# Nanobody replacements against an HTH gntR-type domain-containing protein

The target is the HTH gntR-type domain-containing protein from *Phytohabitans rumicis*. Residues are numbered sequentially along each chain shown.

Target sequence: MITLGCRTEAPETPMPIPMGYREIAADLRTRIEGGEYKRGEPLPTYRELAALYSVGITTMQRAIRELMFEGLVVGRQGKHLYVTEDAAP

Starting nanobody: QVQLVESGGGLVQAGGSLRLSCAASGSIGSDYVRGWYRQAPGKQRELVAAIISTGDIRYADSVKGRFTLSRDNAKNTVYLQMNSLKPEDTAVYYCNVASLVRYWGQGTQVTVSS

Structure prediction before any mutation:
Amino acid sequence: MITLGCRTEAPETPMPIPMGYREIAADLRTRIEGGEYKRGEPLPTYRELAALYSVGITTMQRAIRELMFEGLVVGRQGKHLYVTEDAAP
Amino acid sequence: QVQLVESGGGLVQAGGSLRLSCAASGSIGSDYVRGWYRQAPGKQRELVAAIISTGDIRYADSVKGRFTLSRDNAKNTVYLQMNSLKPEDTAVYYCNVASLVRYWGQGTQVTVSS
């Protein structure tokens, strides 16, 4: 499931203070828009992201779900989460 | 590739109803979000309603109870039923489909007069 030639990696440092799910969604959106996670590539797993933000899985799932409704992230059951690509003009 | 065909916009008096449709051509895959955004003049585009592949639906607070999103998977189409329309609902409404690739419709104008 990892994309070819992709250099997507887990966030390098955990957040020092736990965040609510809306704050996590906003932070992750900023990282995606800033290129830390490339479009079309897998995100870290729920477990890895939860550890990064020092939150439980449920809170992390809620945060990701916000991004799914926004069309920024898509999930495959039993597989990686992916950052969506914008369609070519 | 996916193409989106929007329909159903127009001019309506306050309190009226409109039904927007968005048909997608091509395969979207099994993990997706589909929905509607709107943009009023001078404002940022905002999510109106979206449905993810699990069937879960989210509505903007300003439209809850008045708008209903539904889908017809056989026709690869989503519908936005807009009831009790208010002048503040006036905007261009954009169909959105996202899976590994995100697509936007051209937009359809909805105008609600007093």

None of the binders described here has been made or tested; structures and binding effects alike are computed predictions.

## Ile52Leu

The first candidate replaces Ile52, in CDR2 of the binder, with leucine. Once Ile52Leu is introduced, the predicted interaction between this binder and the target weakens greatly. In the template, Ile52 packs against Met68 and Phe69 of the target. For the candidate, the model finds no placement it can trust, so the fate of those contacts is unknown. Leucine is as greasy as isoleucine and about the same size, so simple chemistry does not account for so large a loss. The template keeps Ile52.

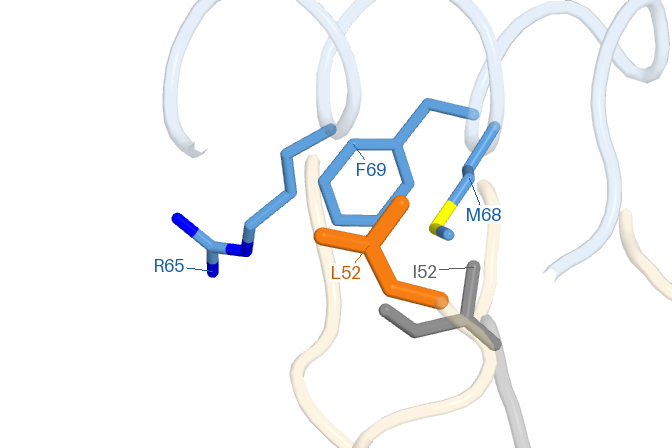
Ile52Leu laid onto the earlier design's pose, with the old side chain in gray, the new one in orange and target residues Arg65, Met68 and Phe69 in blue. The close-ups each come from a single predicted structure, whose polar contacts are dashed; a bond that most other predictions lack is treated as absent in the text.

## Arg102Phe

Here Arg102, in CDR3, becomes phenylalanine. Taken on its own, Arg102Phe appears to disfavor binding strongly, according to the prediction. Arg102 of the template uses its side chain to hydrogen-bond to the target's backbone at Glu70 and Gly71, and it packs on Gly71. Its own backbone also pairs with the backbone of Glu85 and Ala87. With Phe102, no reliable docked arrangement emerges. A likely reason is that phenylalanine, lacking any polar group in its side chain, cannot replace the hydrogen bonds to Glu70 and Gly71. The template stays as it is.

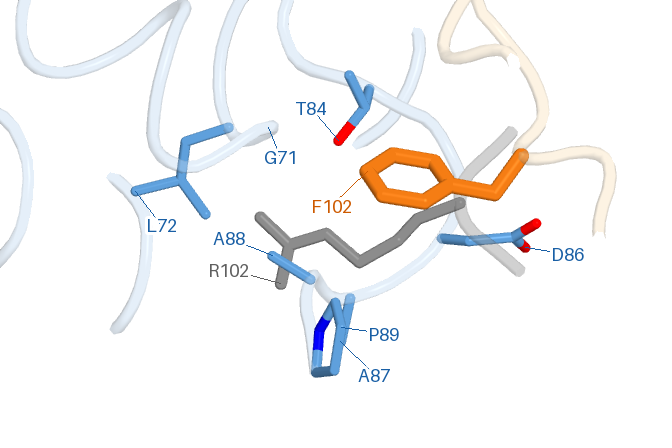
Close-up of Arg102Phe, showing target residues Gly71, Leu72, Thr84, Asp86, Ala87, Ala88 and Pro89.

## Arg34Met

This candidate exchanges Arg34, in CDR1, for methionine. Against the target, Arg34Met makes for a better binder, as predicted. Neither side chain has a steady contact with the target, and the one recorded change nearby is a loss: the binder's Val33 no longer packs on Met68. The contacts therefore do not explain the gain. An indirect effect within the binder, from trading a charged side chain for an uncharged one, is possible but unproven. Met34 is carried forward into the template.

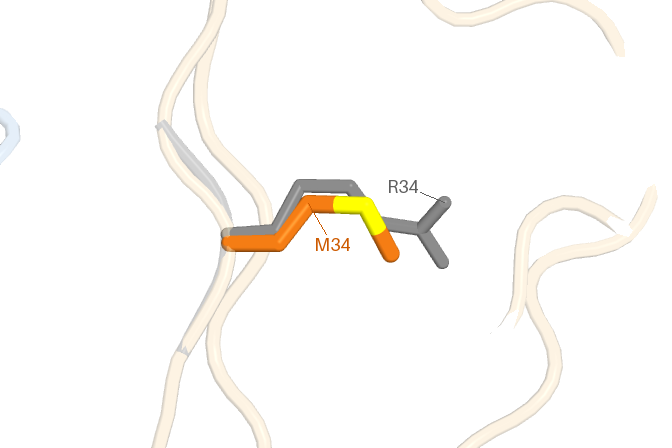
Close-up of Arg34Met, where no target residue is close enough to be drawn.

## Leu100Tyr

Leu100, in CDR3, is replaced by tyrosine. Once Leu100Tyr is introduced, the predicted interaction between this binder and the target persists essentially unaltered. Leu100 packs on Arg76 and Tyr82 of the target, while its backbone hydrogen-bonds with that of Glu85. Tyr100 keeps Tyr82 and the backbone pairing but gives up Arg76. Perhaps the aromatic ring, well suited to lying near another tyrosine, makes up for the lost packing. With no predicted gain, Leu100 remains in the template.

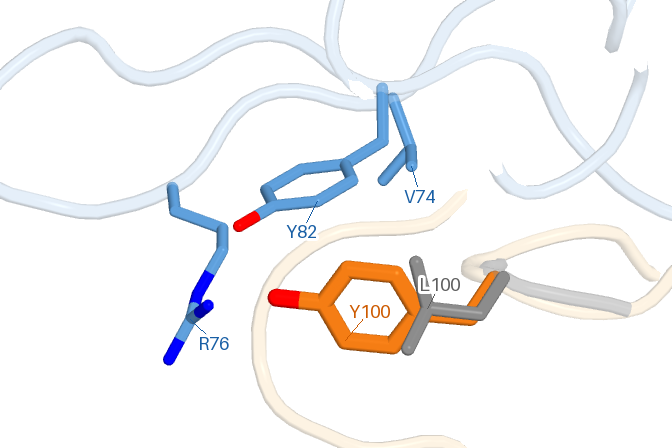
Close-up of Leu100Tyr, showing target residues Val74, Arg76 and Tyr82.

## Val101Ile

The next replacement lengthens Val101, in CDR3, to isoleucine. Taken on its own, Val101Ile appears to be close to binding-neutral in the prediction. Val101 packs on the target's Ala87, and Ile101 does the same. The additional carbon reaches no new residue, which plausibly explains why so little changes. Val101 stays in the template.

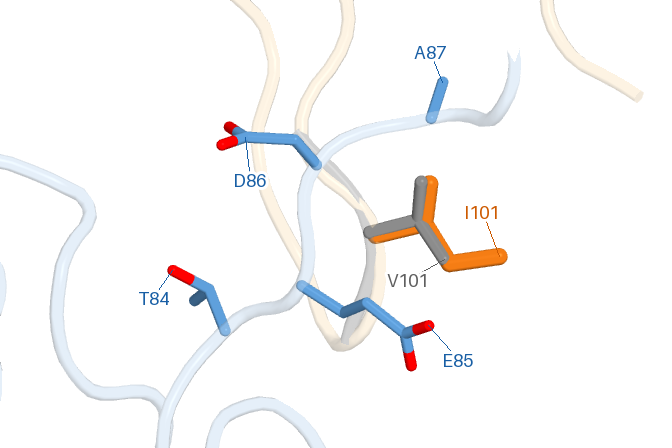
Close-up of Val101Ile, showing target residues Thr84, Glu85, Asp86 and Ala87.

## Ile57Trp

Ile57, in CDR2, gives way to tryptophan. Against the target, Ile57Trp makes for a worse binder, by prediction. Ile57 sits at the fringe of the interface, just grazing Phe69 of the target, and Trp57 gets no closer. The much larger ring system probably brings bulk that must be accommodated without any contact to repay it. The template retains Ile57.

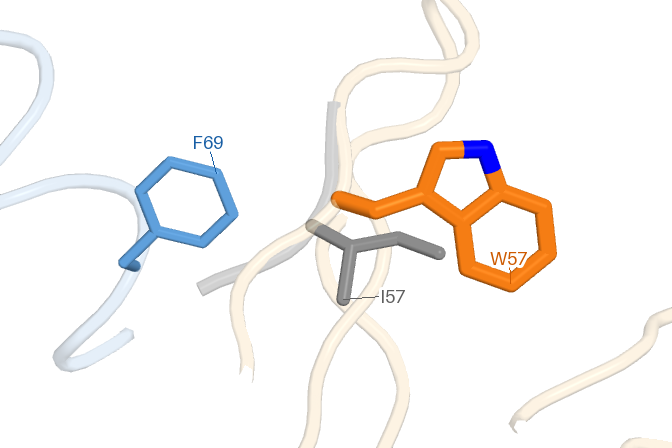
Close-up of Ile57Trp, showing target residue Phe69.

## Ile52Leu, on the Met34 template

The replacement of Ile52 by leucine is now made in a binder that carries Met34. Once Ile52Leu is introduced, the predicted interaction between this binder and the target strengthens. Leu52 packs on Met68 and Phe69, the same two target residues that Ile52 touches. The listed contacts do not show where the gain comes from; a slightly better fit of the differently branched side chain is one possibility. The contrast with the first candidate suggests that the effect depends on the surrounding sequence, although that earlier prediction had no dependable pose behind it. Leu52 joins Met34 in the template.

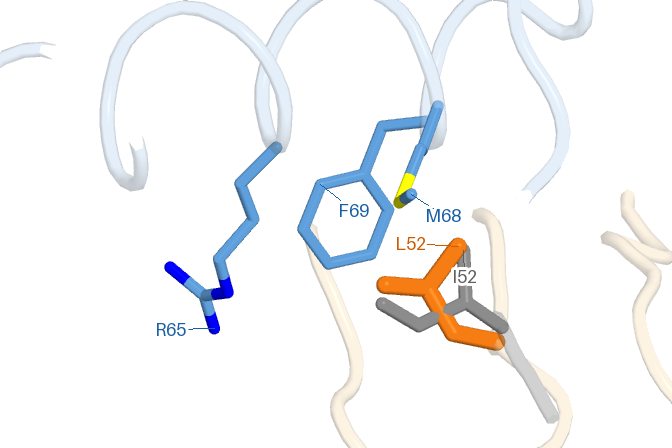
Close-up of Ile52Leu, showing target residues Arg65, Met68 and Phe69.

## Val33Ala

Val33, in CDR1, is trimmed to alanine. Taken on its own, Val33Ala appears to be roughly binding-neutral, as modelled. Val33 packs on the target's Phe69; the smaller Ala33 loses that and only brushes Met68. Elsewhere, the binder's Asp31 loses a side-chain hydrogen bond to the backbone of Gln77, while Asp56 gains packing on Phe69 and Arg102 gains packing on Thr84. These gains may offset the losses. Val33 is kept.

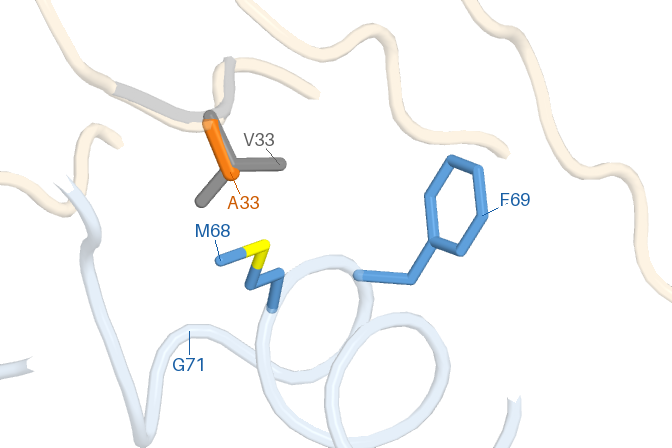
Close-up of Val33Ala, showing target residues Met68, Phe69 and Gly71.

## Val33Thr

The same position now receives threonine, close to valine in size but polar. Against the target, Val33Thr makes for a practically unchanged binder, the prediction suggests. Thr33 still packs on Phe69 and adds a side-chain hydrogen bond to the backbone of Met68. That bond brings no visible benefit, perhaps because the cost of stripping water from the hydroxyl cancels it. The template continues with Val33.

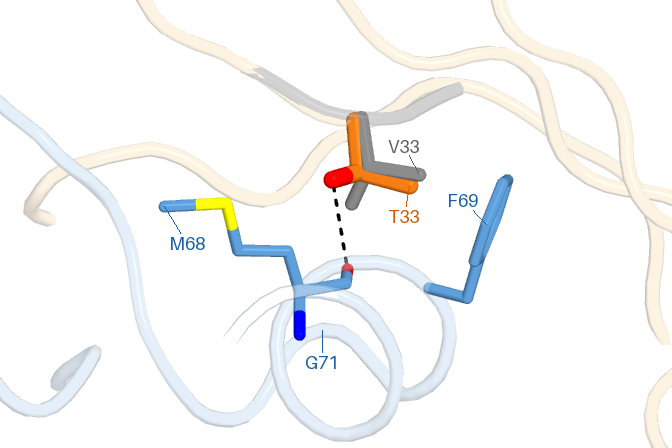
Close-up of Val33Thr, showing target residues Met68, Phe69 and Gly71.

## Ile57Val

Back in CDR2, Ile57 is shortened to valine. Once Ile57Val is introduced, the interaction between this binder and the target is predicted to persist with little change. Val57, like Ile57, makes only marginal contact with Phe69. Removing one carbon from a side chain that contributes so little to the interface would be expected to matter little. Ile57 stays.

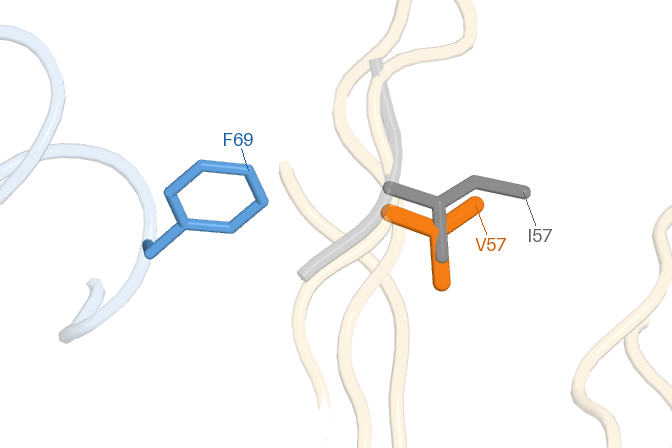
Close-up of Ile57Val, showing target residue Phe69.

## Leu100Tyr, on the Met34 and Leu52 template

Tyrosine returns at position 100, this time alongside Met34 and Leu52. Taken on its own, Leu100Tyr appears to be about neutral for predicted binding. Tyr100 again packs on Tyr82 and preserves the backbone hydrogen bond with Glu85, but it exchanges Arg76 for Val74. Asp31 of the binder also loses its hydrogen bond to the backbone of Gln77. The new packing on Val74 may compensate for what is lost. Leu100 remains in place.

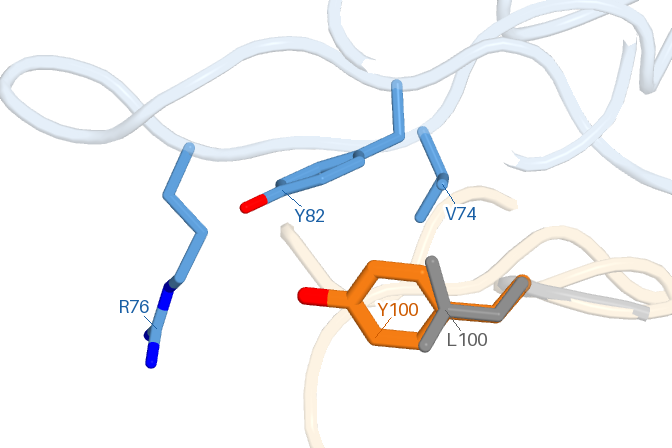
Close-up of Leu100Tyr, showing target residues Val74, Arg76 and Tyr82.

## Arg58Val

Arg58, in CDR2, is replaced by valine. Against the target, Arg58Val makes for a far worse binder, if the prediction holds. Arg58 forms a salt bridge with Glu66 and packs on Phe69, despite lying near the like-charged Arg65 of the target. With Val58, the model cannot place the binder convincingly. Valine has no charge with which to answer Glu66, a probable source of the damage. Arg58 is retained.

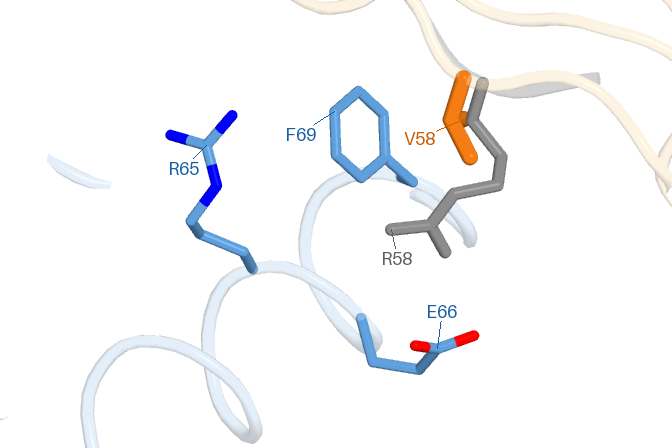
Close-up of Arg58Val, showing target residues Arg65, Glu66 and Phe69.

## Ser99Ala

Ser99, in CDR3, loses its hydroxyl and becomes alanine. Once Ser99Ala is introduced, the predicted interaction between this binder and the target remains nearly the same. Both Ser99 and Ala99 lie at the margin of Val74 and Thr84 of the target. Since the serine hydroxyl has no recorded hydrogen bond to the target, its removal plausibly costs little. The template keeps Ser99.

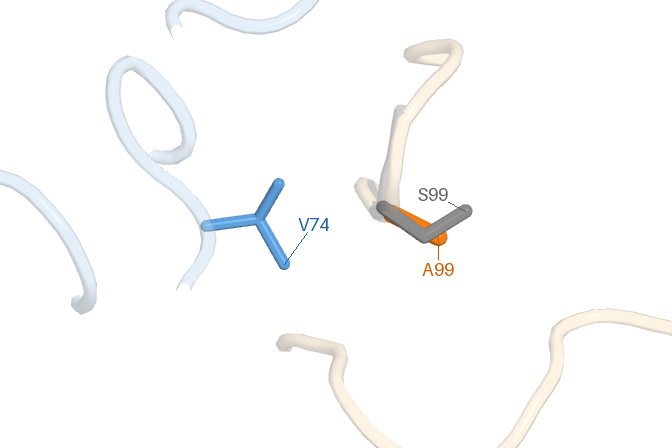
Close-up of Ser99Ala, showing target residue Val74.

## Val101Arg

At position 101, valine is exchanged for arginine. Taken on its own, Val101Arg appears to be nearly binding-neutral, again as a prediction. Arg101 leaves Ala87 and instead packs on Glu85, forming a salt bridge with it. The new charge pairing may be balanced by the lost packing and the cost of drawing a charged group out of water. Val101 is kept.

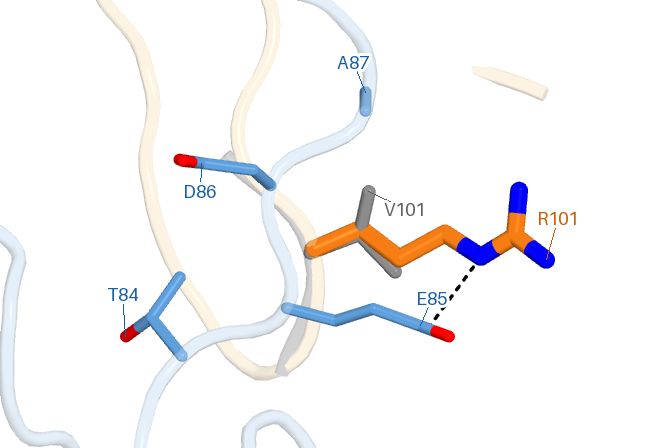
Close-up of Val101Arg, showing target residues Thr84, Glu85, Asp86 and Ala87.

## Ser99Arg

Ser99 is now replaced by arginine, a much larger and positively charged residue. Against the target, Ser99Arg makes for a much worse binder in the prediction. Arg99 touches Val74 and Thr84 as lightly as Ser99 does. Around it, however, the binder's Leu100 loses its packing on Arg76, and Arg102 ends up near the target's like-charged Arg39. The bulk and charge of Arg99 probably disturb its neighbors without earning a contact in return. The template holds on to Ser99.

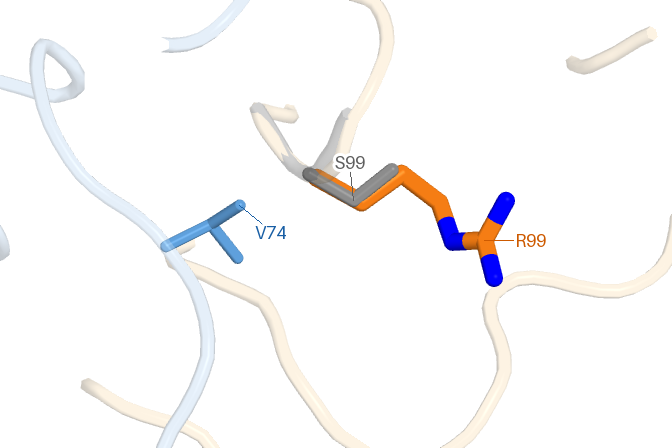
Close-up of Ser99Arg, showing target residue Val74.

## Arg58Leu

The last candidate puts leucine in place of Arg58. Once Arg58Leu is introduced, the predicted interaction between this binder and the target weakens severely. Leu58 still packs on Phe69, but the salt bridge with Glu66 is gone. Further away, Asp31 loses its hydrogen bond to Gln77, Leu100 its packing on Arg76, and Arg102 its packing on Gly71. Greasy contact with Phe69 alone seems unable to stand in for the charge pairing. Arg58 stays.

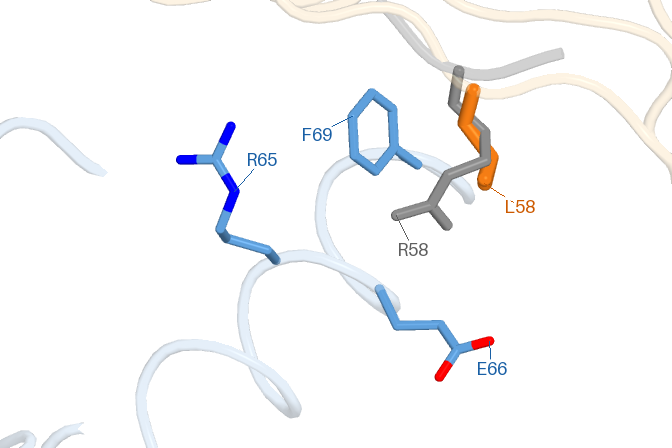
Close-up of Arg58Leu, showing target residues Arg65, Glu66 and Phe69.

## The overall best design

The best design carries two replacements, Arg34Met and Ile52Leu, and is predicted to bind far better than the starting nanobody. Its modelled interface merits moderate confidence.

Final nanobody: QVQLVESGGGLVQAGGSLRLSCAASGSIGSDYVMGWYRQAPGKQRELVAAILSTGDIRYADSVKGRFTLSRDNAKNTVYLQMNSLKPEDTAVYYCNVASLVRYWGQGTQVTVSS

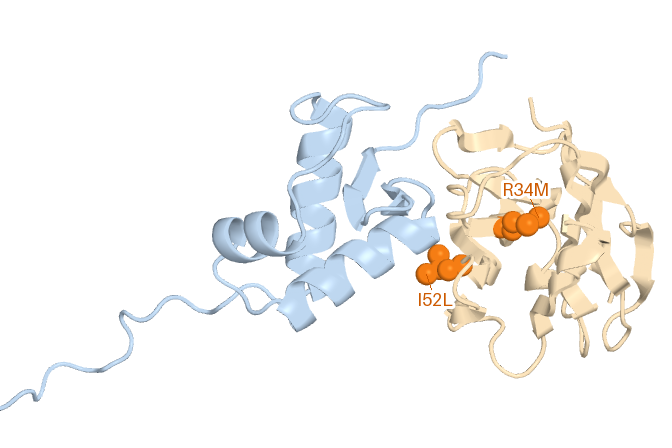
The whole final complex, with the target in pale blue, the binder in pale orange and the side chains that differ from the start as orange spheres.

## What this target wants from a binder

The predictions favor a binder that combines charge pairing with greasy contact. At position 58, arginine is the clearest need: it pairs with Glu66 and packs on Phe69, and neither valine nor leucine is an adequate substitute. At 102, arginine is favored for its hydrogen bonds to the target's backbone, and phenylalanine is best avoided.

Position 52 calls for a greasy side chain against Met68 and Phe69. Leucine is preferred there once Met34 is present, but not in the original Arg34 setting. Methionine is favored over arginine at 34, for reasons the contacts do not reveal.

Other positions are more forgiving. Position 33 accepts valine, alanine or threonine; 100 accepts leucine or tyrosine; and 101 accepts valine, isoleucine or arginine. At 99 a small residue is favored and arginine is to be avoided, while at 57 isoleucine or valine is preferable to tryptophan.

Asp31, Tyr37, Asp56, Ala98 and Tyr103 also touch the target in the final model. None of them was varied, so their contacts are reasons for caution rather than proof of importance. The broader lesson is that an added contact need not improve predicted binding, and that the same replacement can fare differently when its surroundings change.